Side-chain replacements in a minibinder against RPC12/RpoP

The target was DNA-directed RNA polymerase subunit RPC12/RpoP from Rhizobium.

Target sequence: MPEIHPFKRLRSWTLRTAQDQGQILVVRCDYCRVTYRYLPVDLLELCGDLTLDKVLDRFRCNRCGKKHYLNLKLHFPHGSEYGSLPVRRLKEVRTVAVPIWSEDVLR

Starting binder sequence: MKKFKLSIEGFEQEFEIDFKKIKSFYVFPLDGNNAAILYEDANGDLTLIRASKKSAKEFVKFVKENKKEFLQ

Folding the sequences together gives this model.
């Protein structure tokens, strides 16, 4: 019988859970039919530990710009996928300075 | 394999779901009039799909109508 009521194990699954389990994140836009794959370690660095619904909220399709058609899959890679499955990697996170100005008088 | 339609915020899409492979699932509320469908397959892979609450209720009803196929 499928579980219909809330089950805390799955609702509490996070990026850190995915990392500990050896899962990768697969984000697909079903309208544009594009798929991107990410490692939990990279997303943890970018946005910290989040539940799956909050992780998915951080994505927007690069083709249509929408969130509506996005789905998230946590996938256990098969042995044959190692060395061949493309993944996006976090190369760098840049910080930009935001200047804050005030008015004063010349002295 | 069965086809099922889900909608969110007036946008509709169709999924092919092999209900025989679904081990377990949850449906839980999100902000606004939306819900998440979270299911685990036989390989342990987890899938999260967002939908309107109405569409998610229809998904639950559909799964219950086919529940014998999941209890093998």
């Amino acid at each position: 019988m499928p579980e219909i009521h809330p089950f805390k194990r799955l609702r509490s699954w996070t990026l850190r859970t995915a990392q500990d389990q050896g899962q990768i994140l697969v984000v697909r836009c079903d309208y544009c039919r594009v798929t991107y794959r990410y490692l939990p370690v990279d997303l943890l660095e970018l946005c910290g530990d989040l539940t799956l619904d909050k992780v998915l909220d951080r994505f927007r399709c690069n083709r249509c710009g929408k969130k509506h058609y996005l789905n998230l899959k946590l996938h256990f890679p098969h042995g044959s996928e190692y060395g061949s499955l493309p993944v996006r990697r976090l190369k760098e996170v840049r910080t930009v300075a935001v200047p804050i100005w005030s008015e004063d008088v010349l002295r | 394999m069965k086809k099922f339609k889900l909608s969110i915020e007036g946008f509709e899409q169709e999924f092919e779901i092999d209900f025989k492979k679904i081990k377990s699932f949850y449906v839980f509320p999100l902000d606004g009039n939306n819900a998440a469908i979270l299911y685990e397959d036989a390989n342990g892979d987890l899938t999260l799909i967002r939908a309107s609450k109405k569409s998610a209720k229809e998904f639950v009803k559909f799964v219950k109508e086919n529940k014998k196929e999941f209890l093998q």

All structures and effects described here were predicted by computation, not measured, and real binding may differ.

The first candidate carried F25Y, in the binder's third strand, and was predicted to bind more weakly than its parent, the starting design. The phenylalanine had only grazed target E3 and I4, and the tyrosine made equally faint contact with P6, F7 and L10. The added hydroxyl gained no hydrogen bond, while binder F28 lost its packing against target R11. The parent was retained.

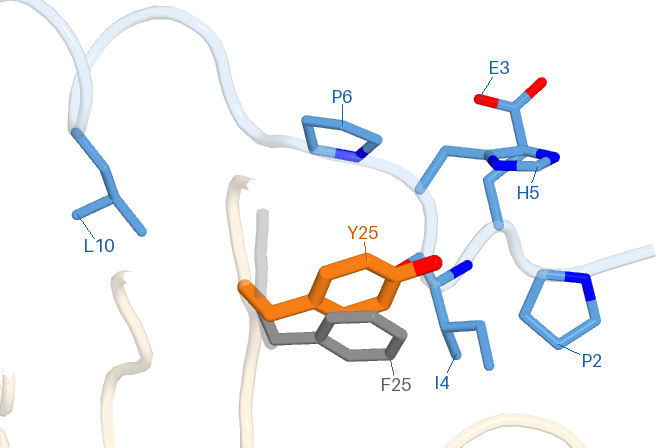
F25Y beside target E3, I4, P6 and L10, with the old side chain gray, the new one orange and target residues blue. These views use one predicted model apiece and draw its polar contacts as dashes; only those that persist from model to model count as bonds in the text.

The next candidate combined F11P, L46A and K64R, and its modelled interface was poorer than the parent's. In the second strand, proline kept the contact with target Y69 but lost H68. In the fifth, alanine preserved the backbone hydrogen bond to target L74 and touched W13, but no longer packed against L10 or L74. The arginine, in the helix, merely brushed target I4. Reduced nonpolar contact may have outweighed new backbone bonds to target E3 and H5.

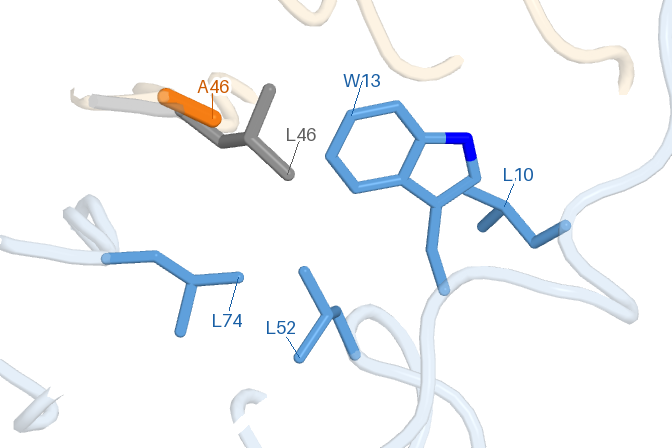
L46A among target L10, W13, L52 and L74.

Y26N, in the third strand, was judged about equal to the parent in predicted binding and was not adopted. Tyrosine had rested against target F7 and R11, whereas asparagine found no lasting partner. Binder F28 meanwhile moved from target R11 and D53 to R9 and L10. The tyrosine ring therefore seemed dispensable, perhaps because its neighbour could compensate.

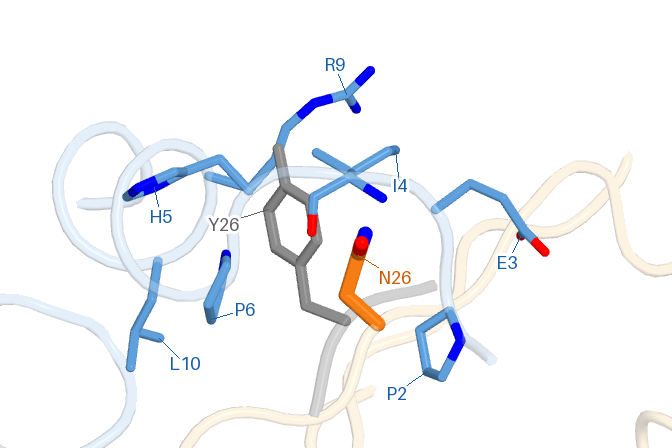
Y26N near target P6, R9 and L10.

Together, F28Q, L30K and L71I lowered the computed affinity greatly. In the third strand, glutamine lost the packing that F28 had made against target R11 and D53, and lysine replaced a leucine contact with a salt bridge to D53. Binder position 71, in a loop, had no steady contact in either form. The new charge pair evidently did not rescue the combination, possibly because exposed salt bridges must compete with water.

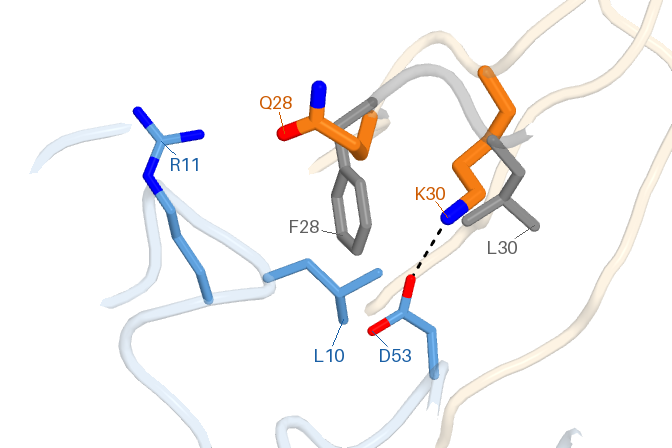
F28Q and L30K beside target L10, R11 and D53.

With F28L alone, the binder was expected to bind less tightly than the parent. Leucine packed against target L10 instead of R11 and D53, and binder Y26 also lost R11. Nonpolar character alone thus seemed insufficient here. A flat aromatic ring can lie along an arginine side chain in a way that leucine cannot.

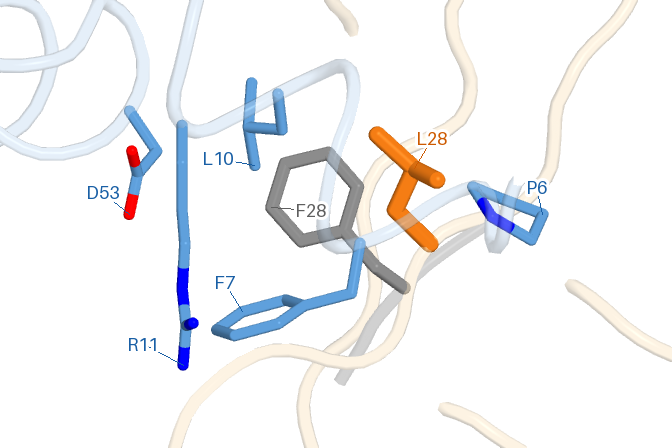
F28L near target F7, L10, R11 and D53.

When F11Q, E40M and T47Y were modelled together, the complex was severely destabilized relative to the parent. Binder F11 had packed against target H68 and Y69, E40 in the fourth strand had formed a salt bridge with R9, and T47 in the fifth had skimmed L72 and K73. The candidate could not be placed reliably on the target, so its contacts offered no explanation. Losing both an aromatic contact and a charge pair was a plausible cause.

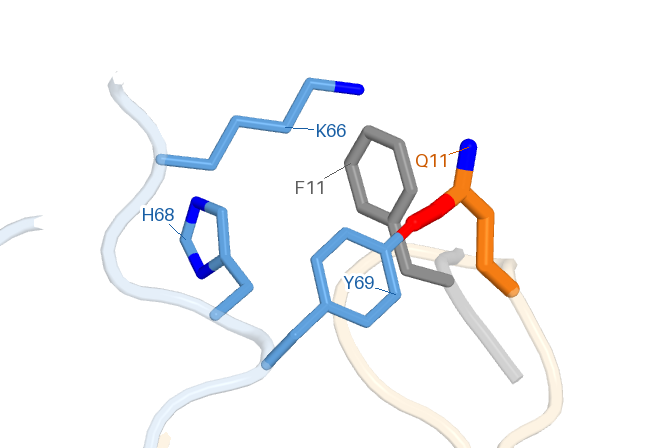
F11Q with target K66, H68 and Y69.

The combination of F11G, L38H and E40F was predicted to weaken binding greatly. Glycine gave up the contacts with target H68 and Y69. In the fourth strand, histidine only grazed target L10 and L52 where leucine had packed against L10, and phenylalanine traded the R9 salt bridge for contact with L10. The binder also shifted on the target, making it hard to separate the three effects.

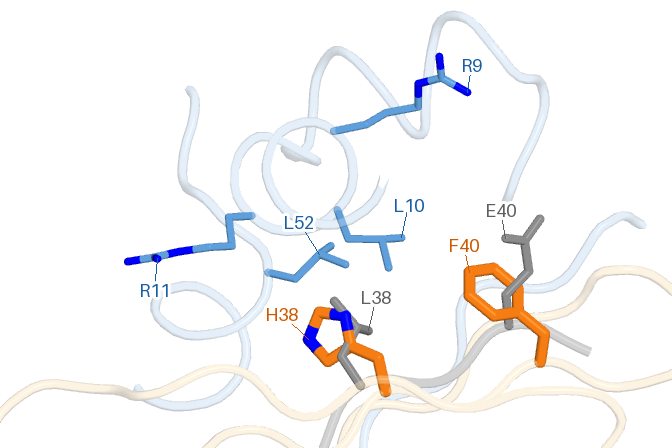
L38H and E40F beside target R9, L10, R11 and L52.

For Q13I, Y26L and R50Y, the computed interface was far worse than the parent's. Binder Q13, in the second strand, had touched target Y69, and Y26 had touched F7 and R11. R50, in the fifth strand, had packed against target L56 and K67, paired with D57 and hydrogen-bonded to the K67 backbone. No dependable arrangement emerged for the candidate. Tyrosine cannot supply arginine's positive charge, which made R50Y a reasonable suspect.

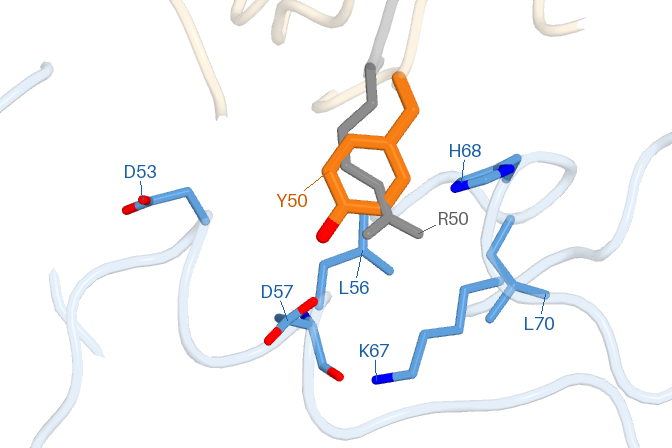
R50Y with target D53, L56, D57 and K67.

The candidate bearing F25M, D45N and I49T was judged a weaker binder than the parent in the prediction. In the fifth strand, D45 had formed a salt bridge with target K73 and a hydrogen bond to H75. Neutral asparagine lost both, keeping only its packing against K73 and its bond to the F76 backbone. Methionine gained packing against target I4 and a backbone bond to E3, while position 49 remained marginal. The missing charge may have mattered, although binder Y26 and F28 also lost target R11.

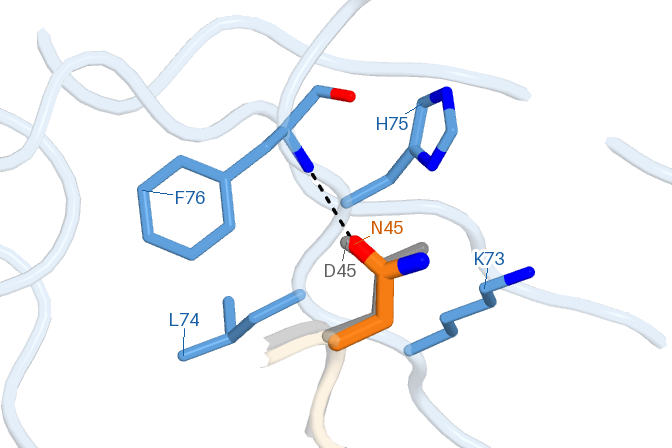
D45N beside target K73, L74, H75 and F76.

F15S, F28W and L46V together reduced the predicted affinity. In the second strand, serine exchanged packing against target N71 for a hydrogen bond to D30. Tryptophan preserved the contacts with target R11 and D53. Valine kept L10 and the backbone bond to L74 but lost its packing against W13 and L74, suggesting that it was too short for this nonpolar patch. Its share of the loss could not be isolated.

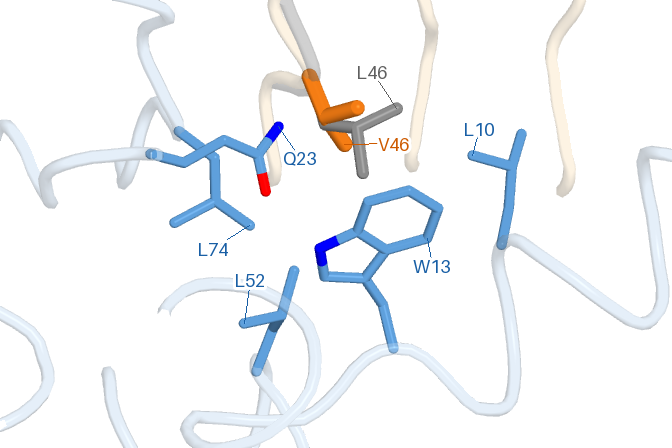
L46V among target L10, W13, L52 and L74.

With Y26R, R50Y and V63M, the binder was expected to bind far less tightly than the parent. Binder V63, in the helix, had made no steady contact, and the complex was too uncertain to reveal new ones. Arginine at position 26 would have faced a positively charged stretch including target R9 and R11. R50Y again removed the partner of target D57, but since position 26 changed in both candidates containing it, its role remained unproven.

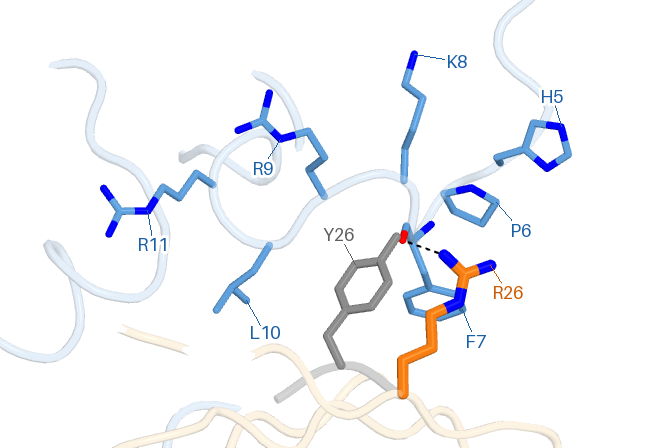
Y26R with target F7, K8, R9, L10 and R11.

When L38R was modelled alone, the complex was strongly destabilized. Leucine had packed against target L10, whereas arginine instead hydrogen-bonded to the R11 backbone. Binder Y26 and F28 both lost target R11, and F28 lost D53, despite new backbone bonds to target E3 and H5. A long, charged side chain appeared ill suited to a nonpolar site flanked by target arginines.

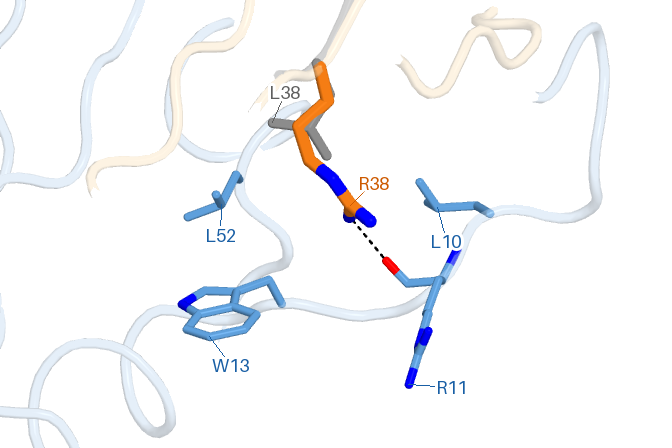
L38R beside target L10, R11, W13 and L52.

The replacement Y26I was predicted to strengthen binding. Isoleucine retained the tyrosine's contacts with target F7 and R11 and added L10. Around it, binder S24 gained a hydrogen bond to target R9, F28 reached F7, and L38 reached L52. Isoleucine favors strands, and its compact nonpolar shape may have allowed a closer fit than tyrosine while supplying packing that asparagine had lacked. This candidate became the parent.

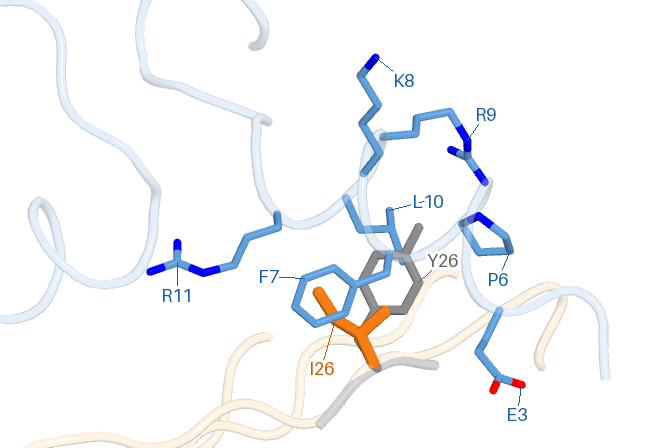
Y26I beside target F7, R9, L10 and R11.

For S24E, in the third strand, the modelled interface was about as good as that of the new parent. Serine's hydrogen bond to target R9 gave way to packing against P6, and the glutamate formed no salt bridge. The exchange seemed roughly even, and S24 was kept.

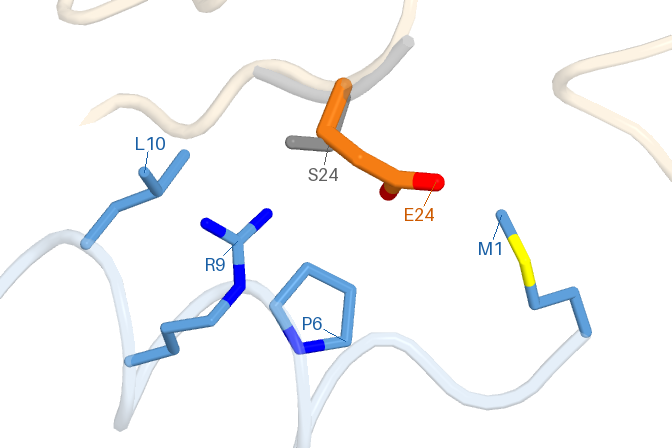
S24E near target P6, R9 and L10.

The candidate with F11Y, F15D and L48F was judged far below the parent in predicted binding. Tyrosine kept target Y69, lost Y31, which F11 touched in this parent, and gained a hydrogen bond to K66. Aspartate placed a negative charge near target D30. In the fifth strand, phenylalanine retained the leucine's packing against target L52, D53 and L56 and its backbone bond to L72, although binder F28 lost D53. Charge repulsion was one likely burden, and crowding by the larger ring could not be excluded.

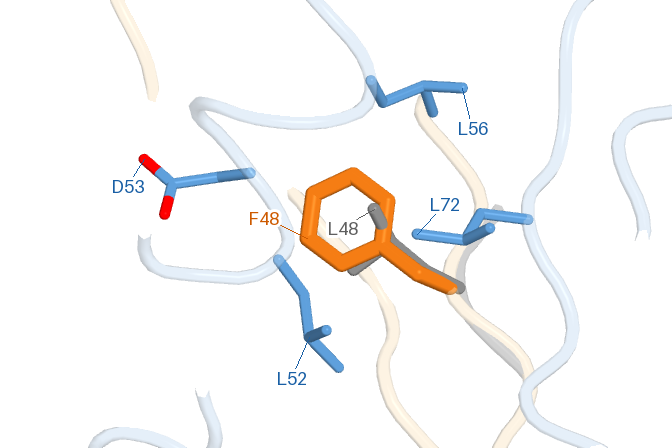
L48F among target L52, D53, L56 and L72.

K67S, in a binder loop, left the computed affinity essentially unchanged. Neither lysine nor serine made lasting contact with the target, which was consistent with a position outside the interface. The parent was retained.

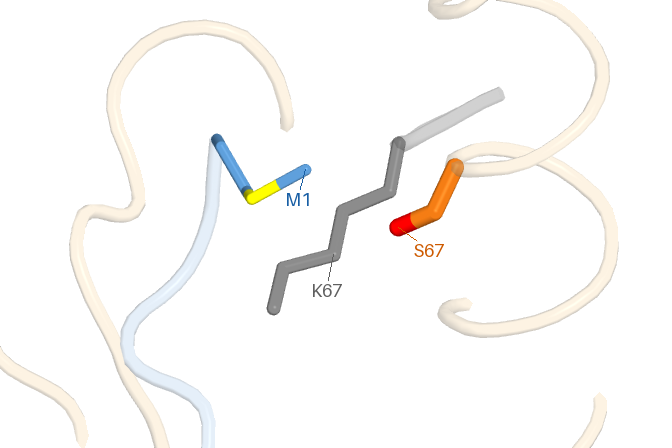
Binder K67S shown with target M1.

With Q13S, D45E and L46I, the binder was expected to bind more tightly than the parent. Serine kept the contact with target D30 that glutamine made in this parent. Glutamate preserved the aspartate's bonds to target K73, H75 and the F76 backbone and, being longer, also packed against F76. Isoleucine maintained the contacts with target L10, W13 and L74. Binder G44 gained a backbone hydrogen bond to target Q23, although the three neighbouring contacts gained with Y26I lapsed and binder K23 approached the like-charged target R9. The benefit could not be assigned to one replacement, and all three were kept.

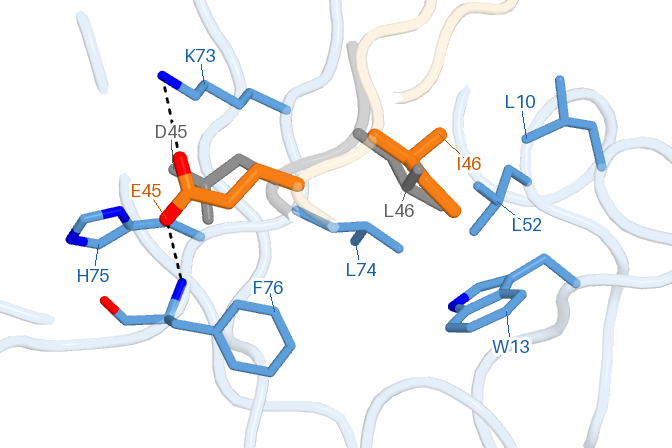
L46I and D45E beside target L10, W13, K73, L74, H75 and F76.

This candidate was the best overall. It carried Q13S, Y26I, D45E and L46I, had a confidently modelled interface, and was predicted to bind far better than the starting design.

Final binder sequence: MKKFKLSIEGFESEFEIDFKKIKSFIVFPLDGNNAAILYEDANGEITLIRASKKSAKEFVKFVKENKKEFLQ

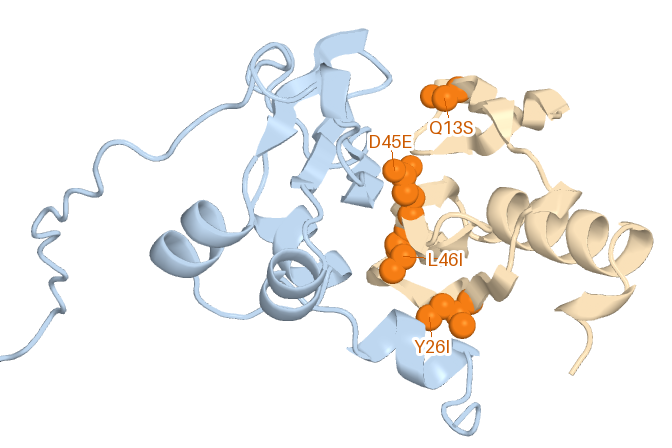
The whole final complex, with the target pale blue, the binder pale orange and the side chains that differ from the start as orange spheres.

The predictions favored a binder whose fifth strand paired through positions 46 and 48 with the backbone of target L74 and L72, with nonpolar side chains covering L10, W13 and L52. Single replacements gave the clearest preferences: isoleucine over tyrosine at binder position 26, phenylalanine over leucine at 28 against target R11 and D53, and leucine over arginine at 38.

Evidence from combined replacements was less certain. It favored leucine or isoleucine at binder position 46, leucine at 48, and phenylalanine at 11 against target Y69. It also favored complementary charges, with glutamate at 40 for target R9, an acidic residue at 45 for K73 and H75, and arginine at 50 for D57. The changes to avoid, on these predictions, were shortening the side chain at 46, removing those charge pairs, adding a hydroxyl to binder F25, and placing positive charge beside target L10 or negative charge beside target D30.